The surface covered by the binder lay on the bacterial large ribosomal subunit protein bL27, across a set of strands and their adjoining loops, where nonpolar side chains were interspersed with threonines and lysines. The binder was a helical miniprotein of 68 residues. All structures and binding effects described here were computed from models of the interface, and none was measured.

Target sequence: MAHKKAGGSSRLGRDSESKRLGVKLNHGEQAKTGAIIIRQRGTKYHPGKNVERGKDDTLYALTEGLVAFTTKKMLKFNNRLKSTKFVNVIEFTPVKTGVSSDK

Starting binder sequence: PSDEEVERGIALMSEDNKILLAEFLRNLRMFLRSMGLAEDSREFMRYYRRVKVSIVREMREEEEAANQ

In silico complex, binder last:
């Protein structure tokens, strides 16, 4: 009777992207639409304005702008107030001087 | 909103958010300068105030929701 523990399929299914967790765009940095702001396991950071949480808890920018971290105190399940972090994108639409006169 | 209303909103923020706001506004100035806007230009002042009003509003709304 042969063991199949060394069959070639046990190493399949690992997602190498999970190895790159962390904050990808920091407070005050520019984000473009669809940019990854935070890769996380669970919701250490929660989505705020113009940010969407993906299936793997990754936070994405919904619009171009500047990343803004905020906090608020929230009553958690254990009846303690806990500082909860949120990630927002503040819309920013720069207008270069170039539409008036000869500029 | 008036400049007085914005400053009152900042004064009511938690200390954590005041610190985050100050850091954000510093980075905003640097970002606008990197785009070629002089700090004394109309465009710089317009964008700076617009974004400042927006982030102050977001911070206030989040804190108010938590206080309910």

In the starting model, the binder's second helix ran from Asn17, hydrogen-bonded to target Thr71, through Leu20 and Phe24 beside target His27, to Phe31, Leu32 and Met35 around target Phe92. The third helix ran back from Tyr47, also on target Phe92, past target Ile90 and Ala68, to Glu62 and Ala66 beside target Lys72. Each trial altered the best design up to that point, termed the current lead, and was judged against it.

In trial 1, the change I55L was annotated as affinity-enhancing in the prediction. Binder Ile55, on the third helix, had rested against target Ala68 and Ile90, and leucine kept both partners. Elsewhere, binder Phe24 lost contact with target Val67, and binder Asn27 no longer lay against target Gly28. The contacts did not explain the gain, although leucine, which branches farther from the backbone, generally suits a helix better and may have fitted this nonpolar patch more comfortably. The variant became the current lead.

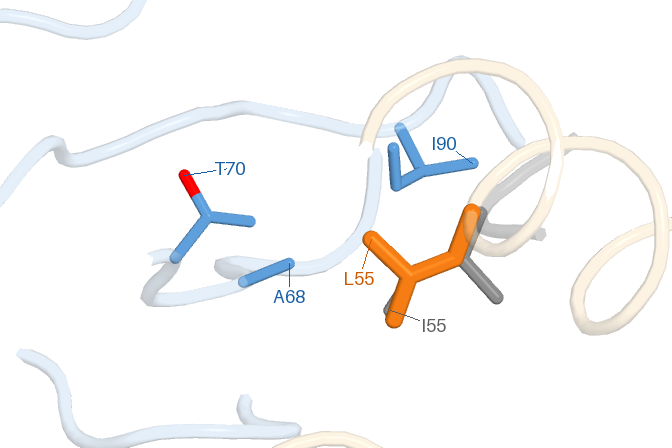
The I55L change beside target Ala68, Thr70 and Ile90, with the old side chain in gray, the new one in orange and target residues in blue. Here and below, any dashes link polar atoms that lie close in one sampled model; a bond that most other predictions lack is treated as absent in the text.

In trial 2, the S54R variant was predicted to perform far worse against the target than the current lead. Binder Ser54, on the third helix, had only grazed target Ile90, whereas arginine lay against it and formed a hydrogen bond to the backbone of target Glu91. These added contacts did not account for the loss. Confining a long, charged side chain beside a nonpolar residue may have cost more than the hydrogen bond returned. Ser54 was kept.

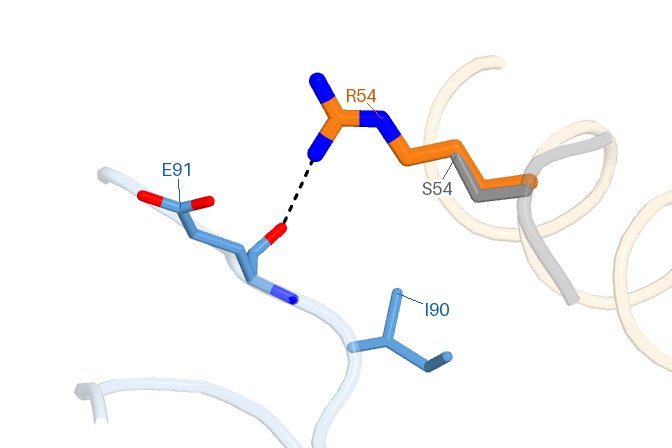
The S54R change with target Ile90 and Glu91.

Trial 3 combined D16N and F31Q, which appeared to leave predicted affinity lower. On the second helix, binder Asp16 had contacted target Thr71 and formed a salt bridge with target Lys73; the neutral asparagine merely brushed target Thr71 and Ser83. Binder Phe31 had covered target Gln30, Leu66 and Phe92, while glutamine made only glancing contact in that area. A salt bridge appeared between binder Glu58 and target Lys49 but evidently did not compensate. Either the lost charge pair or the lost nonpolar cover could have been responsible, and neither change was retained.

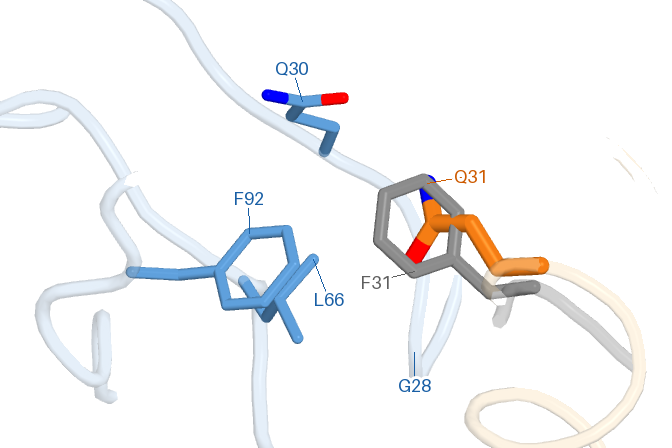
The F31Q change with target Gly28, Gln30, Leu66 and Phe92.

The computed binding call for L55V, in trial 4, was a large loss. Binder Leu55 had spanned target Ala68 and Ile90, but the valine variant could not be placed reliably on the target, so its contacts were unknown. Valine is shorter than both leucine and isoleucine and may have failed to reach across the patch. Leu55 remained in the current lead.

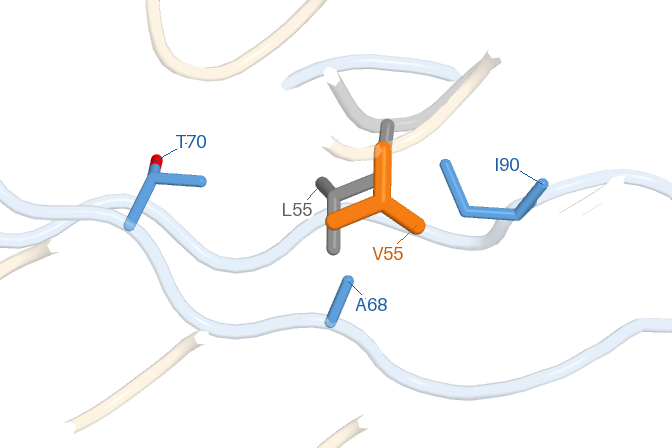
The L55V change with target Ala68, Thr70 and Ile90.

In trial 5, the prediction marked M59W as strongly affinity-reducing. Binder Met59, on the third helix, had lain on target Thr70, and tryptophan extended to target Ala68 as well. Binder Phe24 gained contacts with target Val67 and Ile90 and a backbone hydrogen bond to target His27. However, binder Leu55, Met35 and Tyr47 parted from target Ala68, Phe92 and Val95, respectively. This pattern suggested that the bulky indole displaced Leu55 and shifted the binder enough to loosen the far end of the interface. The change was discarded.

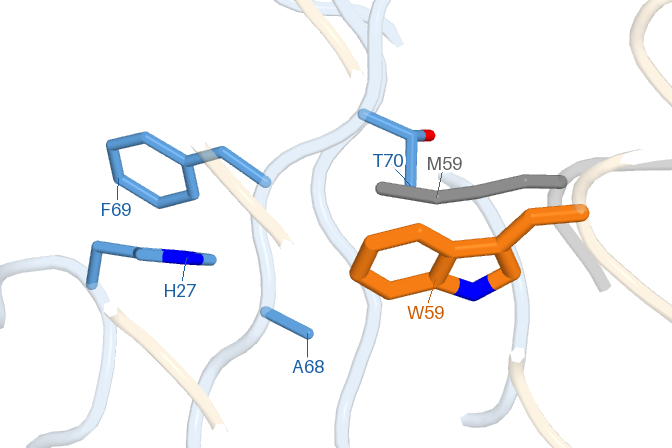
The M59W change with target His27, Ala68, Phe69 and Thr70.

Against the target, the M35S variant of trial 6 was modelled as performing worse than the current lead. Binder Met35, at the end of the second helix, had leaned on target Phe92 and Pro94 and made a backbone hydrogen bond to target Thr97. Serine held no consistent contact, and binder Phe31 also lost touch with target Phe92. A short polar side chain probably could not replace methionine's nonpolar reach into this loop, and Met35 stayed.

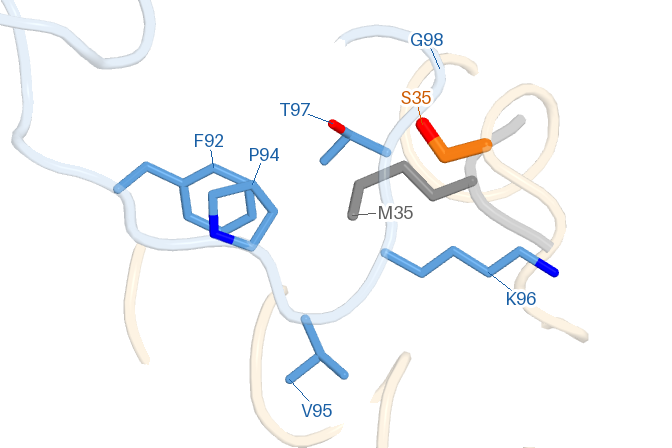
The M35S change with target Phe92, Pro94, Val95, Lys96, Thr97 and Gly98.

In trial 7, L55Y seemed to lower the expected affinity for the target. Tyrosine retained leucine's contacts with target Ala68 and Ile90, added target His27 and Thr70, and formed a hydrogen bond to the backbone of target Phe69. The wider footprint gave no direct reason for the decline. Taken with the isoleucine and valine results, it suggested a site sensitive to shape, for which an aromatic ring was too large and leucine was the closest fit tried. The current lead was unchanged.

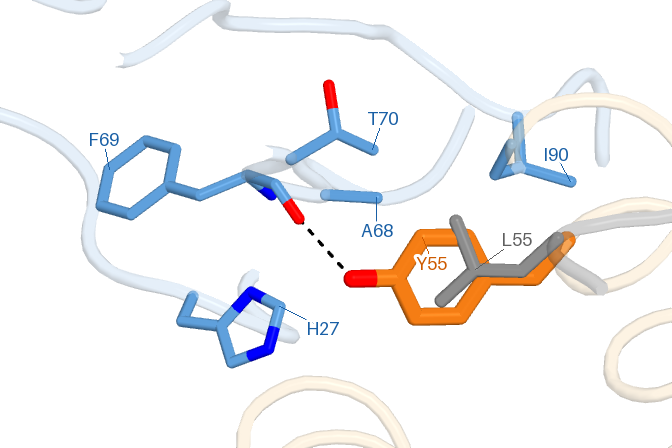
The L55Y change with target His27, Ala68, Phe69, Thr70 and Ile90.

For S54I together with E62W, in trial 8, the predicted effect on binding was a large loss. Binder Ser54 had been marginal to the interface, whereas Glu62, farther along the third helix, had hydrogen-bonded to target Thr70 and rested against target Lys72. No dependable arrangement of the complex emerged for the variant. Replacing a carboxylate with a bulky ring at this polar site was a plausible cause, but isoleucine at position 54 could also have contributed. Both changes were dropped.

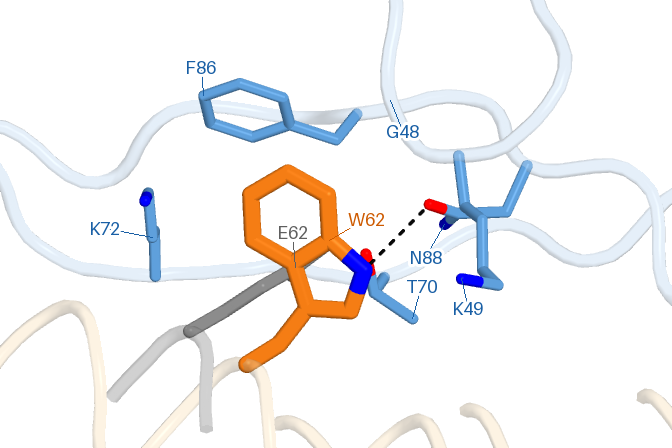
The E62W change with target Gly48, Lys49, Thr70, Lys72, Phe86 and Asn88.

The computed annotation for F24H, in trial 9, was strongly affinity-reducing. Binder Phe24 sat midway along the second helix, with its ring against target His27, Gly28, Leu66 and Ala68. With histidine there, the binder's position on the target became uncertain. The smaller, more polar imidazole was presumably a poor substitute against the leucine and alanine, whose side chains offer no hydrogen-bonding partners. The change was not carried forward.

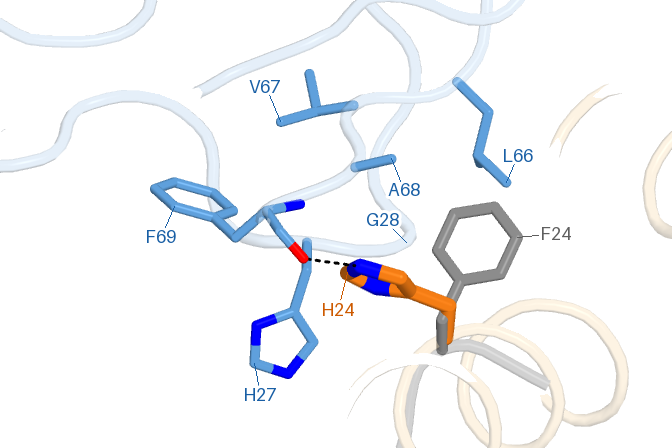
The F24H change with target His27, Gly28, Leu66, Val67, Ala68 and Phe69.

In trial 10, the F24Y variant was predicted to fare far worse than the current lead. Tyrosine preserved the ring that had covered target His27, Gly28, Leu66 and Ala68 and added only a hydroxyl, yet the model gave no trustworthy placement. The hydroxyl may have lacked either room or a polar partner. Together, the substitutions at binder position 24 pointed to a closely fitted site that preferred a wholly nonpolar ring, and Phe24 was retained.

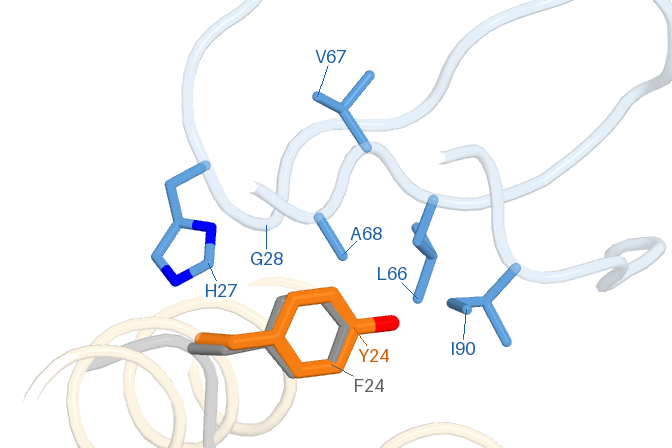
The F24Y change, overlaid on the earlier design's pose, with target His27, Gly28, Leu66, Val67, Ala68 and Ile90.

It appeared from trial 11 that F31A left modelled affinity much lower. Where binder Phe31 had reached target Gln30, Leu66 and Phe92, alanine made no lasting contact. A methyl group was probably too small to cover the surface between the target's strands and its Phe92 loop, leaving nonpolar area unfilled. The variant was set aside.

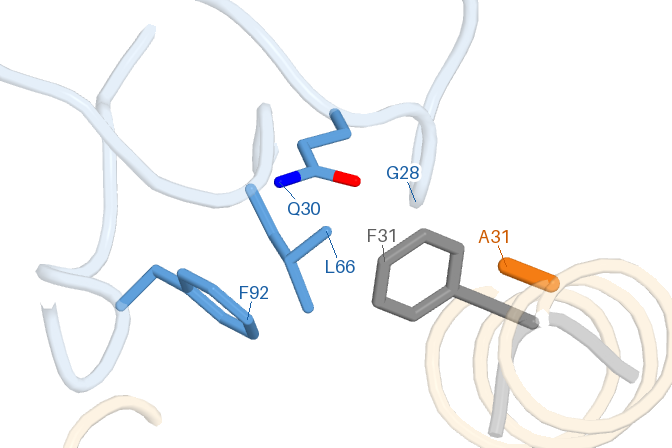
The F31A change with target Gly28, Gln30, Leu66 and Phe92.

In trial 12, the binding call for L32I was a large predicted loss. Binder Leu32, on the second helix, had pressed against target Phe92. Isoleucine did not sustain any target contact, and binder Tyr47 no longer lay against target Val95. Because these side chains are isomers, shape was a likelier cause than hydrophobicity: branching next to the backbone may have drawn the side chain away from the ring or strained the helix. Leu32 was kept.

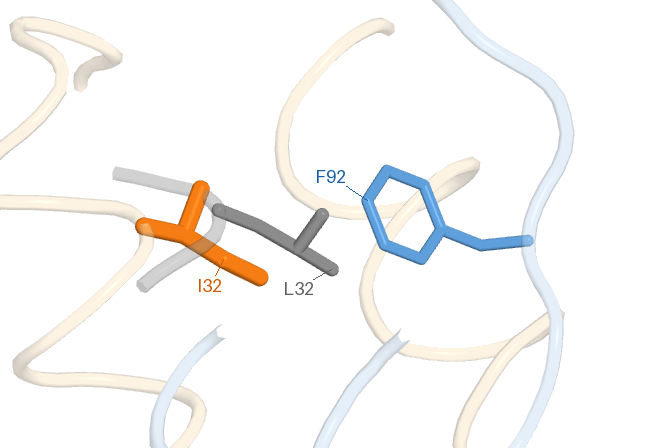
The L32I change with target Phe92.

Trial 13 paired D16W with Y47G, and the prediction classed the pair as strongly affinity-reducing. Binder Asp16 had supplied the salt bridge to target Lys73. At the opposite end of the interface, binder Tyr47 had contacted target Phe92 and Val95 and hydrogen-bonded to the Val95 backbone. The variant had no well-defined binding position. Tryptophan removed the charge, while glycine removed the ring and may have destabilized the third helix, but their effects could not be separated. Neither was adopted.

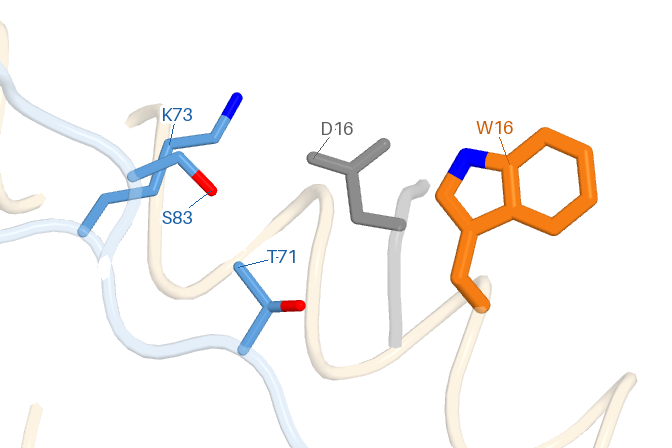
The D16W change, overlaid on the earlier design's pose, with target Thr71, Lys73 and Ser83.

The E23K variant of trial 14 was expected to bind the target less well than the current lead. Binder Glu23, on the second helix, had only skimmed target His27, and lysine did the same, so the contacts offered no explanation. Reversing the charge may have been unfavorable near a lysine-rich target, or may have upset charge pairing within the binder. Glu23 remained.

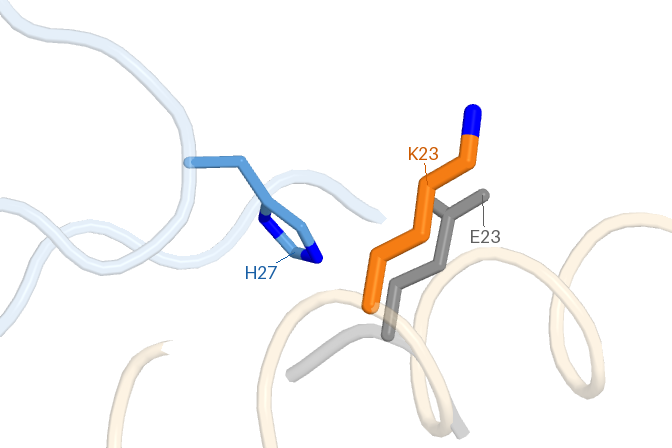
The E23K change with target His27.

In trial 15, F31L seemed to leave predicted affinity higher. Leucine at binder position 31 met the same target residues as phenylalanine had, namely Gln30, Leu66 and Phe92, so the gain was not traceable to a new partner. Considered alongside alanine and, less cleanly, glutamine, it suggested that the site needed substantial nonpolar bulk but not an aromatic ring. Leucine may simply have settled more easily into the space. The variant, carrying I55L and F31L, became the current lead.

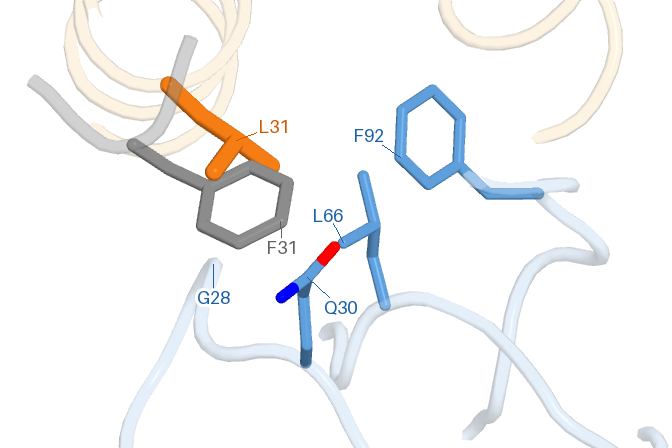
The F31L change with target Gly28, Gln30, Leu66 and Phe92.

The computed binding call for E58V with A66E, in trial 16, was a gain. Both positions lay on the binder's third helix. Val58 rested against target Lys49, as Glu58 had, whereas Glu66 gave up alanine's contact with target Lys72 and found no stable partner. Elsewhere, binder Tyr47 gained a hydrogen bond to the backbone of target Val95, binder Val51 met target Phe92, and binder Glu62 gained a backbone hydrogen bond to target Lys72. Valine may have suited the aliphatic stem of the lysine, or the helix may have become better seated overall, but neither change could be credited alone. Both were carried forward.

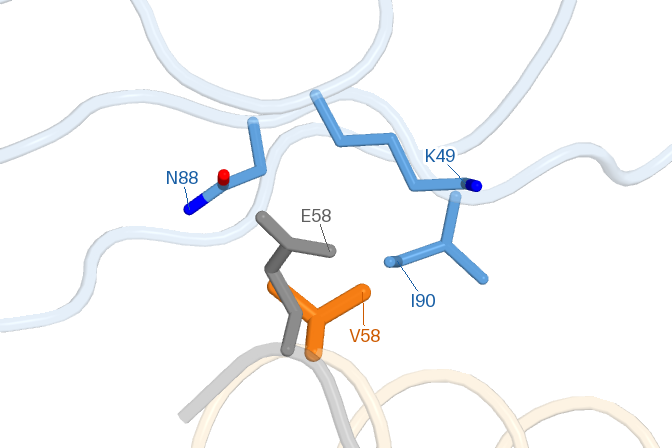
The E58V change with target Lys49, Asn88 and Ile90.

The best design overall thus carried F31L, I55L, E58V and A66E. It was predicted to bind far better than the starting design, and its interface was modelled with confidence.

Final binder sequence: PSDEEVERGIALMSEDNKILLAEFLRNLRMLLRSMGLAEDSREFMRYYRRVKVSLVRVMREEEEAENQ

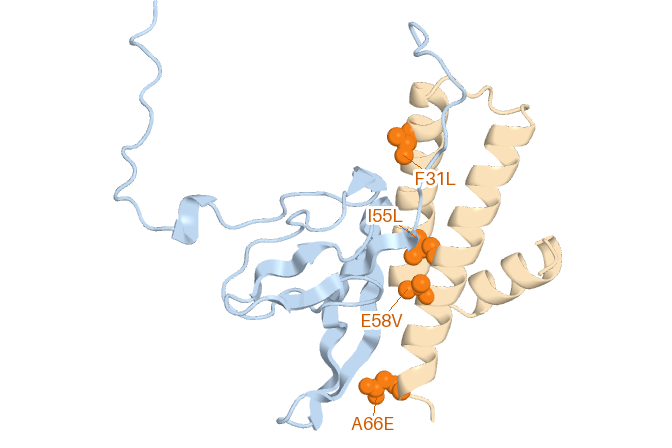
The whole final complex, with the target in pale blue, the binder in pale orange and the side chains that differ from the start as orange spheres.

Overall, the predictions favored a closely fitted nonpolar face with polar contacts at its margins. At the center, they preferred phenylalanine at binder position 24, against target His27, Gly28, Leu66 and Ala68, and leucine at position 55, over target Ala68 and Ile90. Around target Phe92, they favored leucines at binder positions 31 and 32 and the long side chain of Met35, accompanied by Tyr47 and Val51. At the other end, binder Leu20 and Met59 covered target Thr70, while binder Asn17 and Glu62 hydrogen-bonded to target Thr71 and Thr70, respectively. Support for binder Asp16, Tyr47, Val58, Glu62 and Glu66 came only from paired changes, and Asn17, Leu20 and Val51 were never varied.

The predictions disfavored polar rings at binder position 24, short side chains at 31, 35 and 55, branching next to the backbone at 32 and 55, large aromatics at 55 and 59, and positive charge at 23 and 54. Larger side chains that reached additional target residues repeatedly lowered predicted affinity, so the favored binder was one that matched the size and shape of each patch while keeping its hold on the target's Phe92 loop.